# Exploring a nanobody interface with a DUF5659 protein

The target, a DUF5659 domain-containing protein from Lachnospiraceae: MVSSNITGKKYDPASVAYIANIKQSYLYLRNNANLLDILYTNTKSGSLVFVFEKNDQLKELYELWNRHELV

The starting nanobody: QVQLQESGGGLVQPGGSLRLSCAASGRIGSDDPASWFRQAPGKEREFVAVAVELYGITFYADSVQGRFTVSRDDAKNTVYLQMNSLKPEDTAVYYCAITRGSPGSLGYTYWGQGTQVTVSS

The site spans target loop residues P13 and A14, strand residues Y18, L39 and V49, and a stretch running from K54 and N55 into a helix bearing L58, K59 and Y62. The binder's CDR2 loop faces the strands, while CDR3 reaches toward the helix. Numbering is sequential along each chain and follows no antibody scheme.

All structures and outcomes here are model predictions, untested by experiment. Each step swaps binder residues in the incumbent, the best design so far, and is judged against it.

## Step 1: F59G and P103V

Problem: Binder F59 touches target P13 and L39, while P103 meets target A17, L58 and Y62. How do glycine and valine fare?

Solution: The pair is predicted to be very harmful, and no reliable pose emerges. Losing the aromatic ring, proline's rigidity or both may be responsible. The starting design stays.

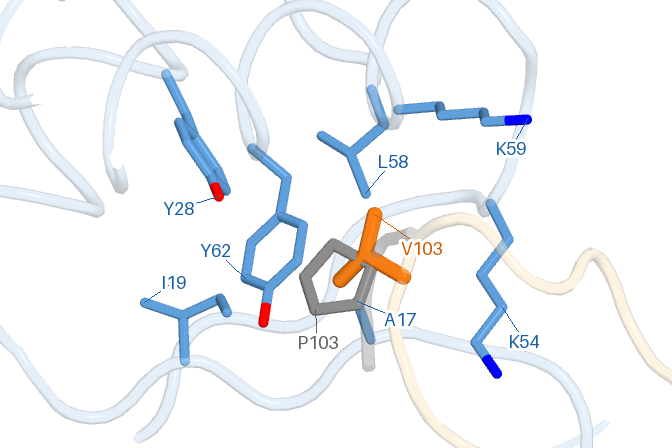
P103V, with the old side chain gray, the new one orange, and target residues including A17, L58 and Y62 blue. Here and below, any dashes link polar atoms that lie close in one sampled model; the text follows the consensus of the predictions, so the two can differ.

## Step 2: V50A and T99Y

Problem: Binder V50 rests against target P13 and A14, and T99 hydrogen-bonds to the A14 backbone. What if the first shrinks and the second grows?

Solution: Predicted to be severely harmful, the swaps are dropped. The binder's placement becomes uncertain; alanine may leave a gap, or tyrosine may crowd the target loop.

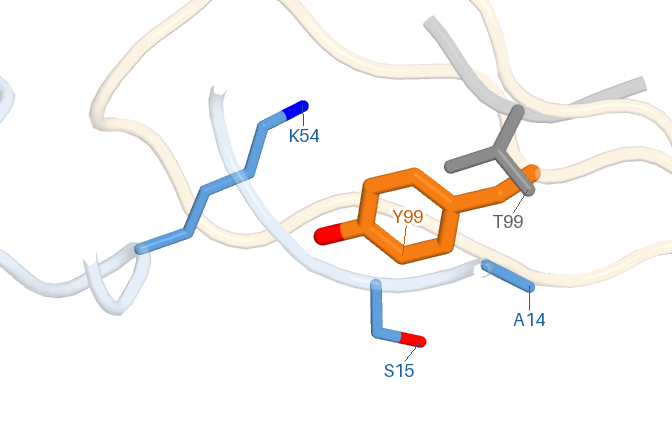
T99Y beside target A14, S15 and K54.

## Step 3: S30D and L106I

Problem: Binder S30, in CDR1, has no lasting contact, and L106 touches target N55. What comes of adding a charge and moving a branch?

Solution: This combination is predicted to be helpful and becomes the incumbent. I106 reaches target K59 as well as N55, while D30 remains unengaged. Isoleucine may fit better, but neither swap can take sole credit.

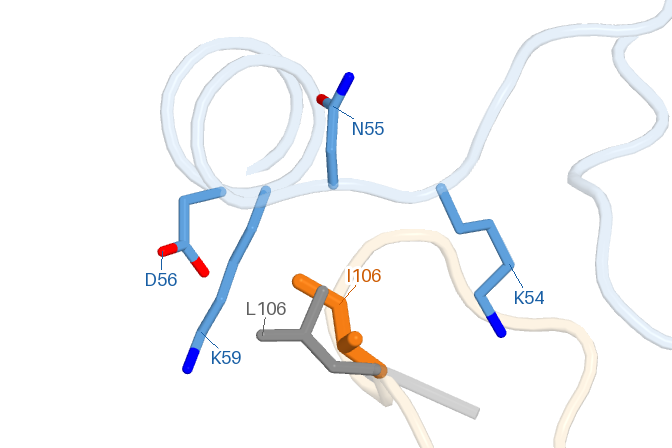
L106I near target K54, N55, D56 and K59.

## Step 4: P33V and V52P

Problem: Binder P33, in CDR1, contacts target A14, and V52 contacts target Y18. What happens when one loop loses a proline and another gains one?

Solution: The incumbent stays, as the exchange is predicted to be very harmful. No trustworthy pose results. Proline restricts the backbone, so either swap could reshape its loop.

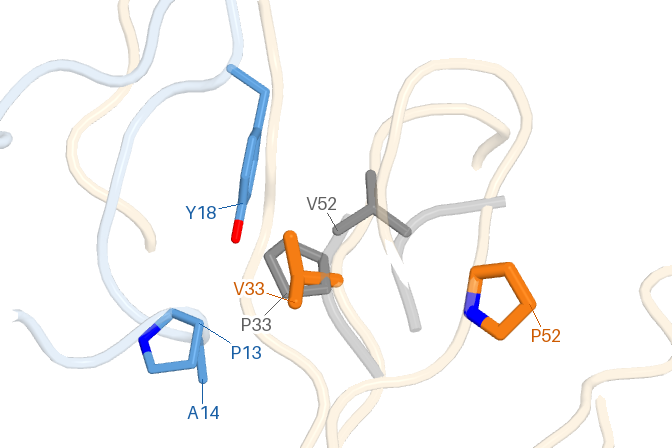
P33V and V52P laid onto the earlier pose, with target P13, A14 and Y18.

## Step 5: I57Y and F59V

Problem: Binder I57 lies against target Y18, L39 and V49, and F59 against target V2, P13 and L39. Does it matter which position is aromatic?

Solution: Moving the ring is predicted to be strongly harmful, and the variant is discarded. It cannot be placed reliably, suggesting that this hydrophobic patch demands particular shapes.

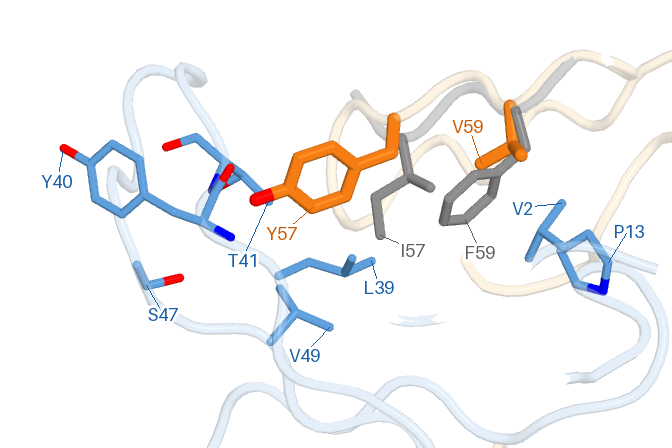
I57Y and F59V laid onto the earlier pose, near target V2, P13, L39 and V49.

## Step 6: T99N

Problem: Binder T99 hydrogen-bonds to the backbone of target A14. How does asparagine compare?

Solution: Asparagine is predicted to be helpful and is carried forward. N99 rests against A14 without that hydrogen bond, so the contacts do not explain the gain.

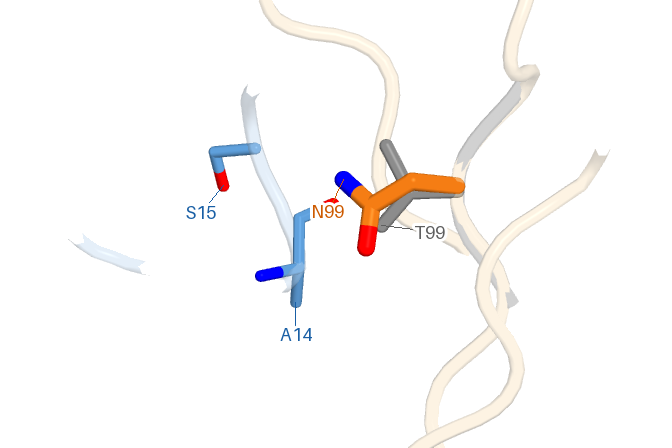
T99N beside target A14 and S15.

## Step 7: A34S and S105A

Problem: Binder A34, in CDR1, has no consistent target partner, while the S105 backbone hydrogen-bonds to target K54. What if they trade side chains?

Solution: The trade is predicted to be harmless but brings no gain, so the incumbent stands. A105 keeps the backbone bond, which probably makes the serine hydroxyl dispensable.

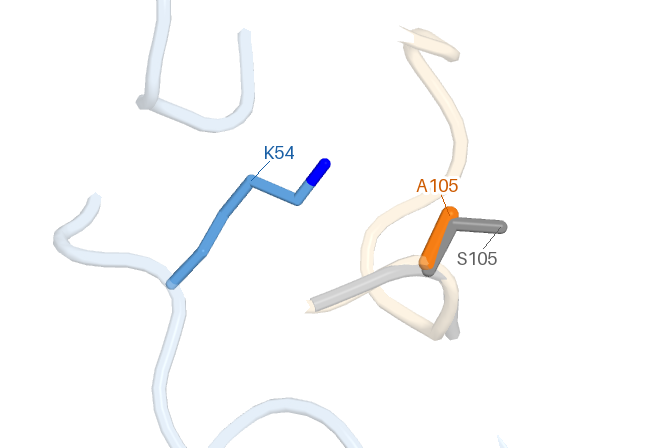
S105A next to target K54.

## Step 8: I57P and S102T

Problem: Binder I57 touches target Y18 and L39, and the S102 backbone hydrogen-bonds to target K54. What do proline and threonine do here?

Solution: Together they are predicted to be very harmful and are rejected. The pose is unresolved. Proline may distort CDR2, though threonine's extra methyl could also disturb CDR3.

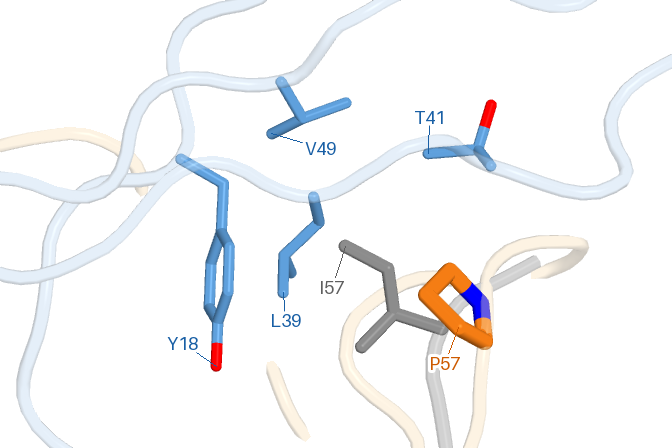
I57P laid onto the earlier pose, with target Y18, L39, T41 and V49.

## Step 9: V52P and P103S

Problem: Binder V52 meets target Y18, while P103 sits against target L58 and Y62. What follows from moving a proline from CDR3 to CDR2?

Solution: The move is predicted to be severely harmful and is not kept. No dependable pose forms. Proline may strain CDR2, and polar serine may suit the helix's hydrophobic face poorly.

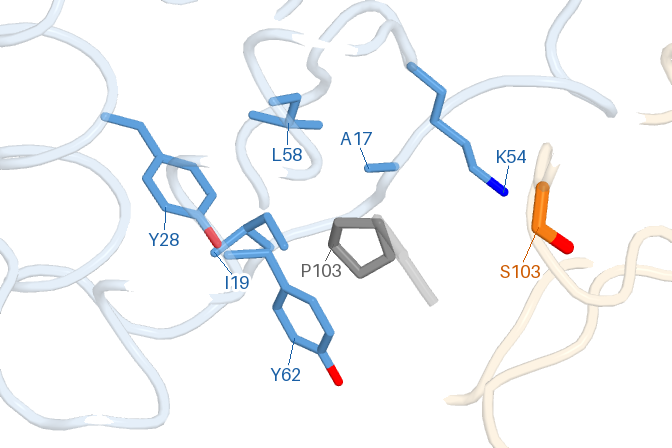
P103S laid onto the earlier pose, near target A17, L58 and Y62.

## Step 10: S35F

Problem: Binder S35, in CDR1, only grazes target A14. What does a large aromatic side chain change?

Solution: This swap alone is predicted to be very harmful, leaving the incumbent in place. The binder finds no convincing position, probably because there is too little room for the ring.

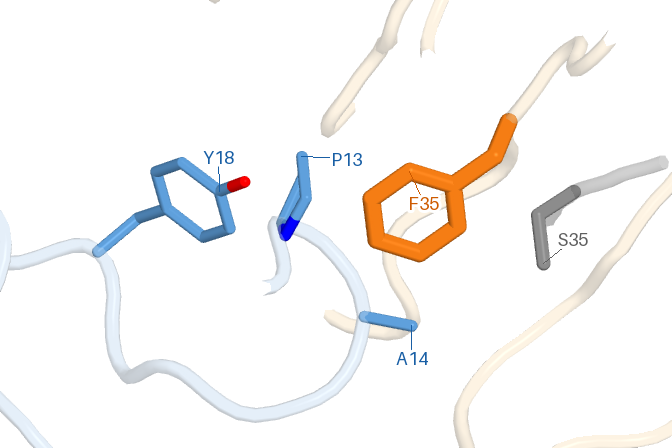
S35F with target P13, A14 and Y18.

## Step 11: P33L and P103T

Problem: Binder P33 touches target A14, and P103 touches target L58 and Y62. How does replacing both prolines turn out?

Solution: It is predicted to be strongly harmful, so both prolines stay. L33 adds target Y18, and binder F47 and I57 gain contacts too. However, T103 loses L58, and binder S102 and S105 lose their backbone bonds to target K54. P103 may hold CDR3 in shape for those bonds.

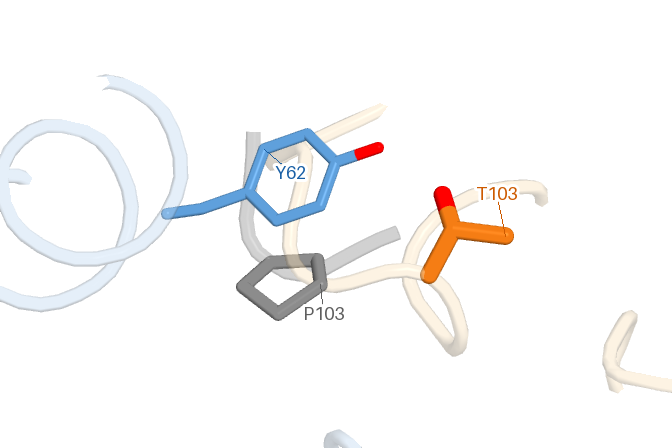
P103T beside target Y62, with the old binder laid onto the new pose.

## Step 12: Y55N and F59Y

Problem: Binder Y55 covers target Y18, A20 and V49, and F59 covers target V2, P13, Y18 and L39. How do more polar side chains fare?

Solution: They are predicted to be very harmful and are set aside. N55 hydrogen-bonds to target T41 and S47 but leaves Y18 and A20. Y59 bonds to target Y11 but leaves Y18 and L39. The new bonds apparently cannot repay the lost hydrophobic contact.

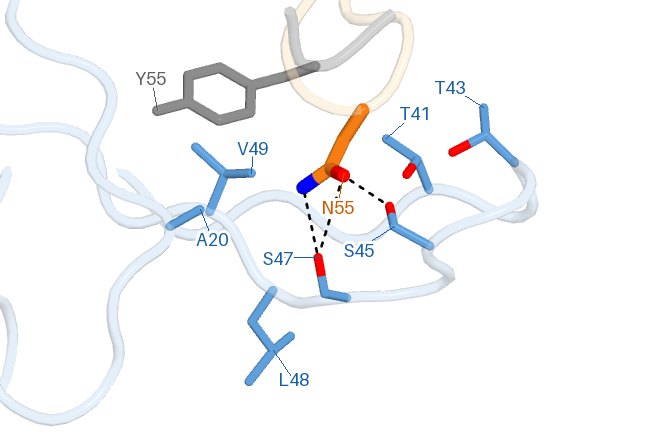
Y55N among target A20, T41, S47 and V49.

## Step 13: N99T and I106G

Problem: Binder N99 contacts target A14, and I106 contacts target N55, D56 and K59. What if threonine returns and the isoleucine side chain goes?

Solution: The result is predicted to be harmful, though less drastically, and the incumbent holds. T99 regains its bond to A14, G106 loses touch with the target, and binder S105 bonds to target K54 through its side chain instead of its backbone. Undoing step 6 could itself explain the decline, so glycine's share is uncertain.

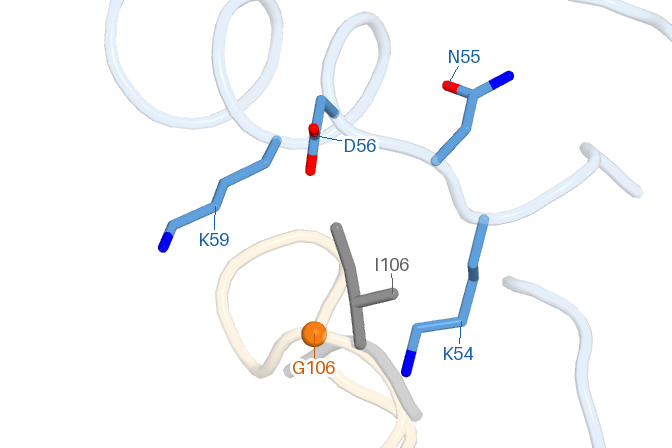
I106G near target K54, N55, D56 and K59.

## Step 14: G104A and I106L

Problem: Binder G104 brushes target K59 and Y62, while I106 meets target N55, D56 and K59. What do an added methyl and a restored leucine bring?

Solution: Predicted to be harmless but no better, the pair is not adopted. A104 leans on Y62, and L106 trades K59 for target K54. Either branched residue may serve at 106, or the swaps may offset each other.

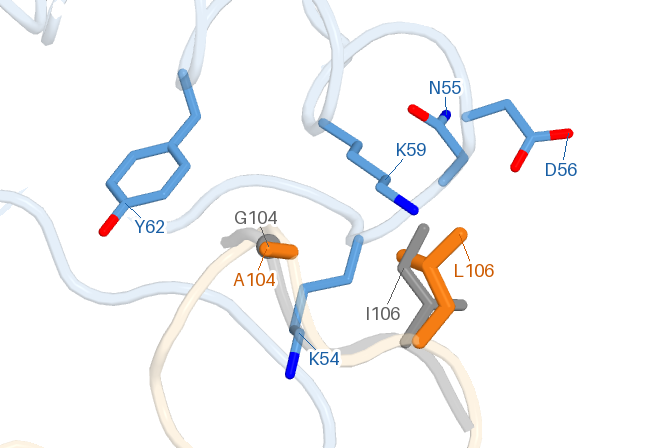
G104A and I106L with target K54, N55, D56, K59 and Y62.

## Step 15: N99M and P103D

Problem: Binder N99 touches target A14, and P103 touches target L58 and Y62. How does the site respond to methionine and aspartate?

Solution: These swaps are predicted to be severely harmful and are dropped. M99 shifts to target S15 and K54, and D103 loses L58. Despite new contacts elsewhere, binder P33 leaves A14 and S102 loses its backbone bond to K54. A charge beside the hydrophobic helix face is plausibly costly, though methionine may contribute.

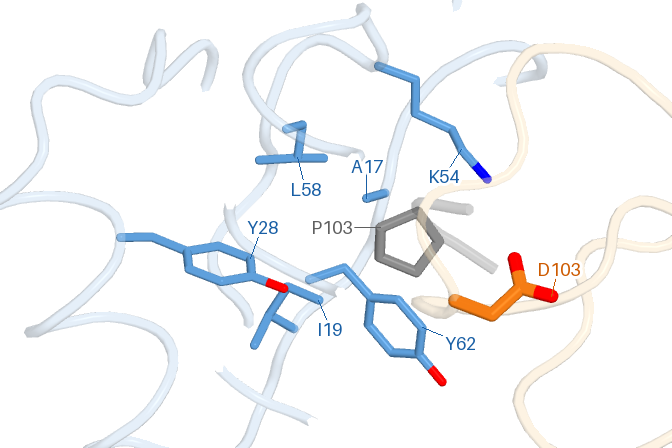
P103D near target Y28, K54, L58 and Y62.

## Step 16: L54K and S105M

Problem: Binder L54, in CDR2, makes no persistent contact, and the S105 backbone hydrogen-bonds to target K54. What effect do lysine and methionine have?

Solution: The pair is predicted to be helpful and joins the incumbent. M105 keeps the backbone bond, the new lysine finds no regular partner, and binder I57 gains target V49. The benefit may be indirect, and the contacts do not show which swap supplies it.

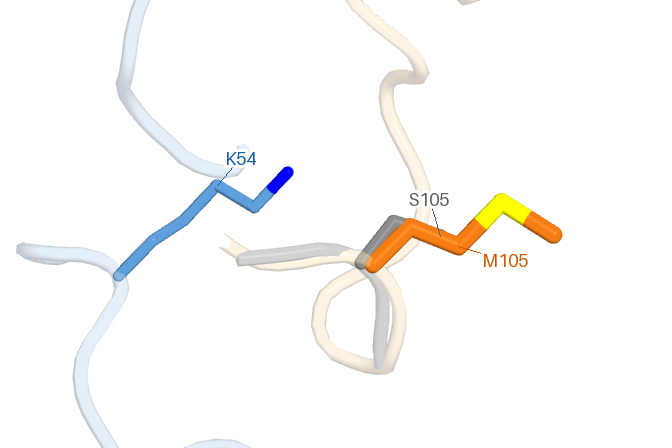
S105M next to target K54.

## The design with S30D, L54K, T99N, S105M and L106I

The best design overall: QVQLQESGGGLVQPGGSLRLSCAASGRIGDDDPASWFRQAPGKEREFVAVAVEKYGITFYADSVQGRFTVSRDDAKNTVYLQMNSLKPEDTAVYYCAINRGSPGMIGYTYWGQGTQVTVSS

It is predicted to be far better than the start, with moderate confidence in its modelled interface.

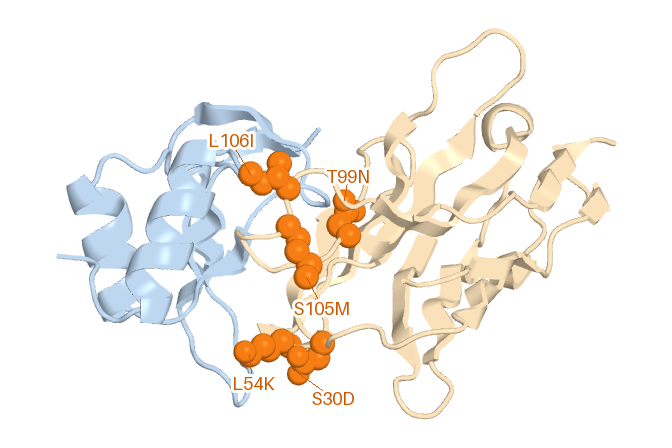
The final complex, with the target pale blue, the binder pale orange and side chains that differ from the start as orange spheres.

## What this target wants from a binder

The predictions favor a closely fitted hydrophobic surface over target P13, A14, Y18, L39 and V49. The binder supplies it through P33, framework F47, branched V50, V52 and I57, and aromatic Y55 and F59.

In CDR3, they favor asparagine at 99, proline at 103 against target L58 and Y62, and a branched hydrophobic residue at 106 beside target N55. Binder S102 hydrogen-bonds to Y62, while the backbone at 100, 102 and 105 holds target K54. Serine, alanine and methionine all preserve that bond at 105.

The predictions disfavor phenylalanine at binder position 35. On the evidence of paired swaps, they also disfavor adding prolines to CDR2, replacing P33 or P103, and trading hydrophobic contact for extra hydrogen bonds.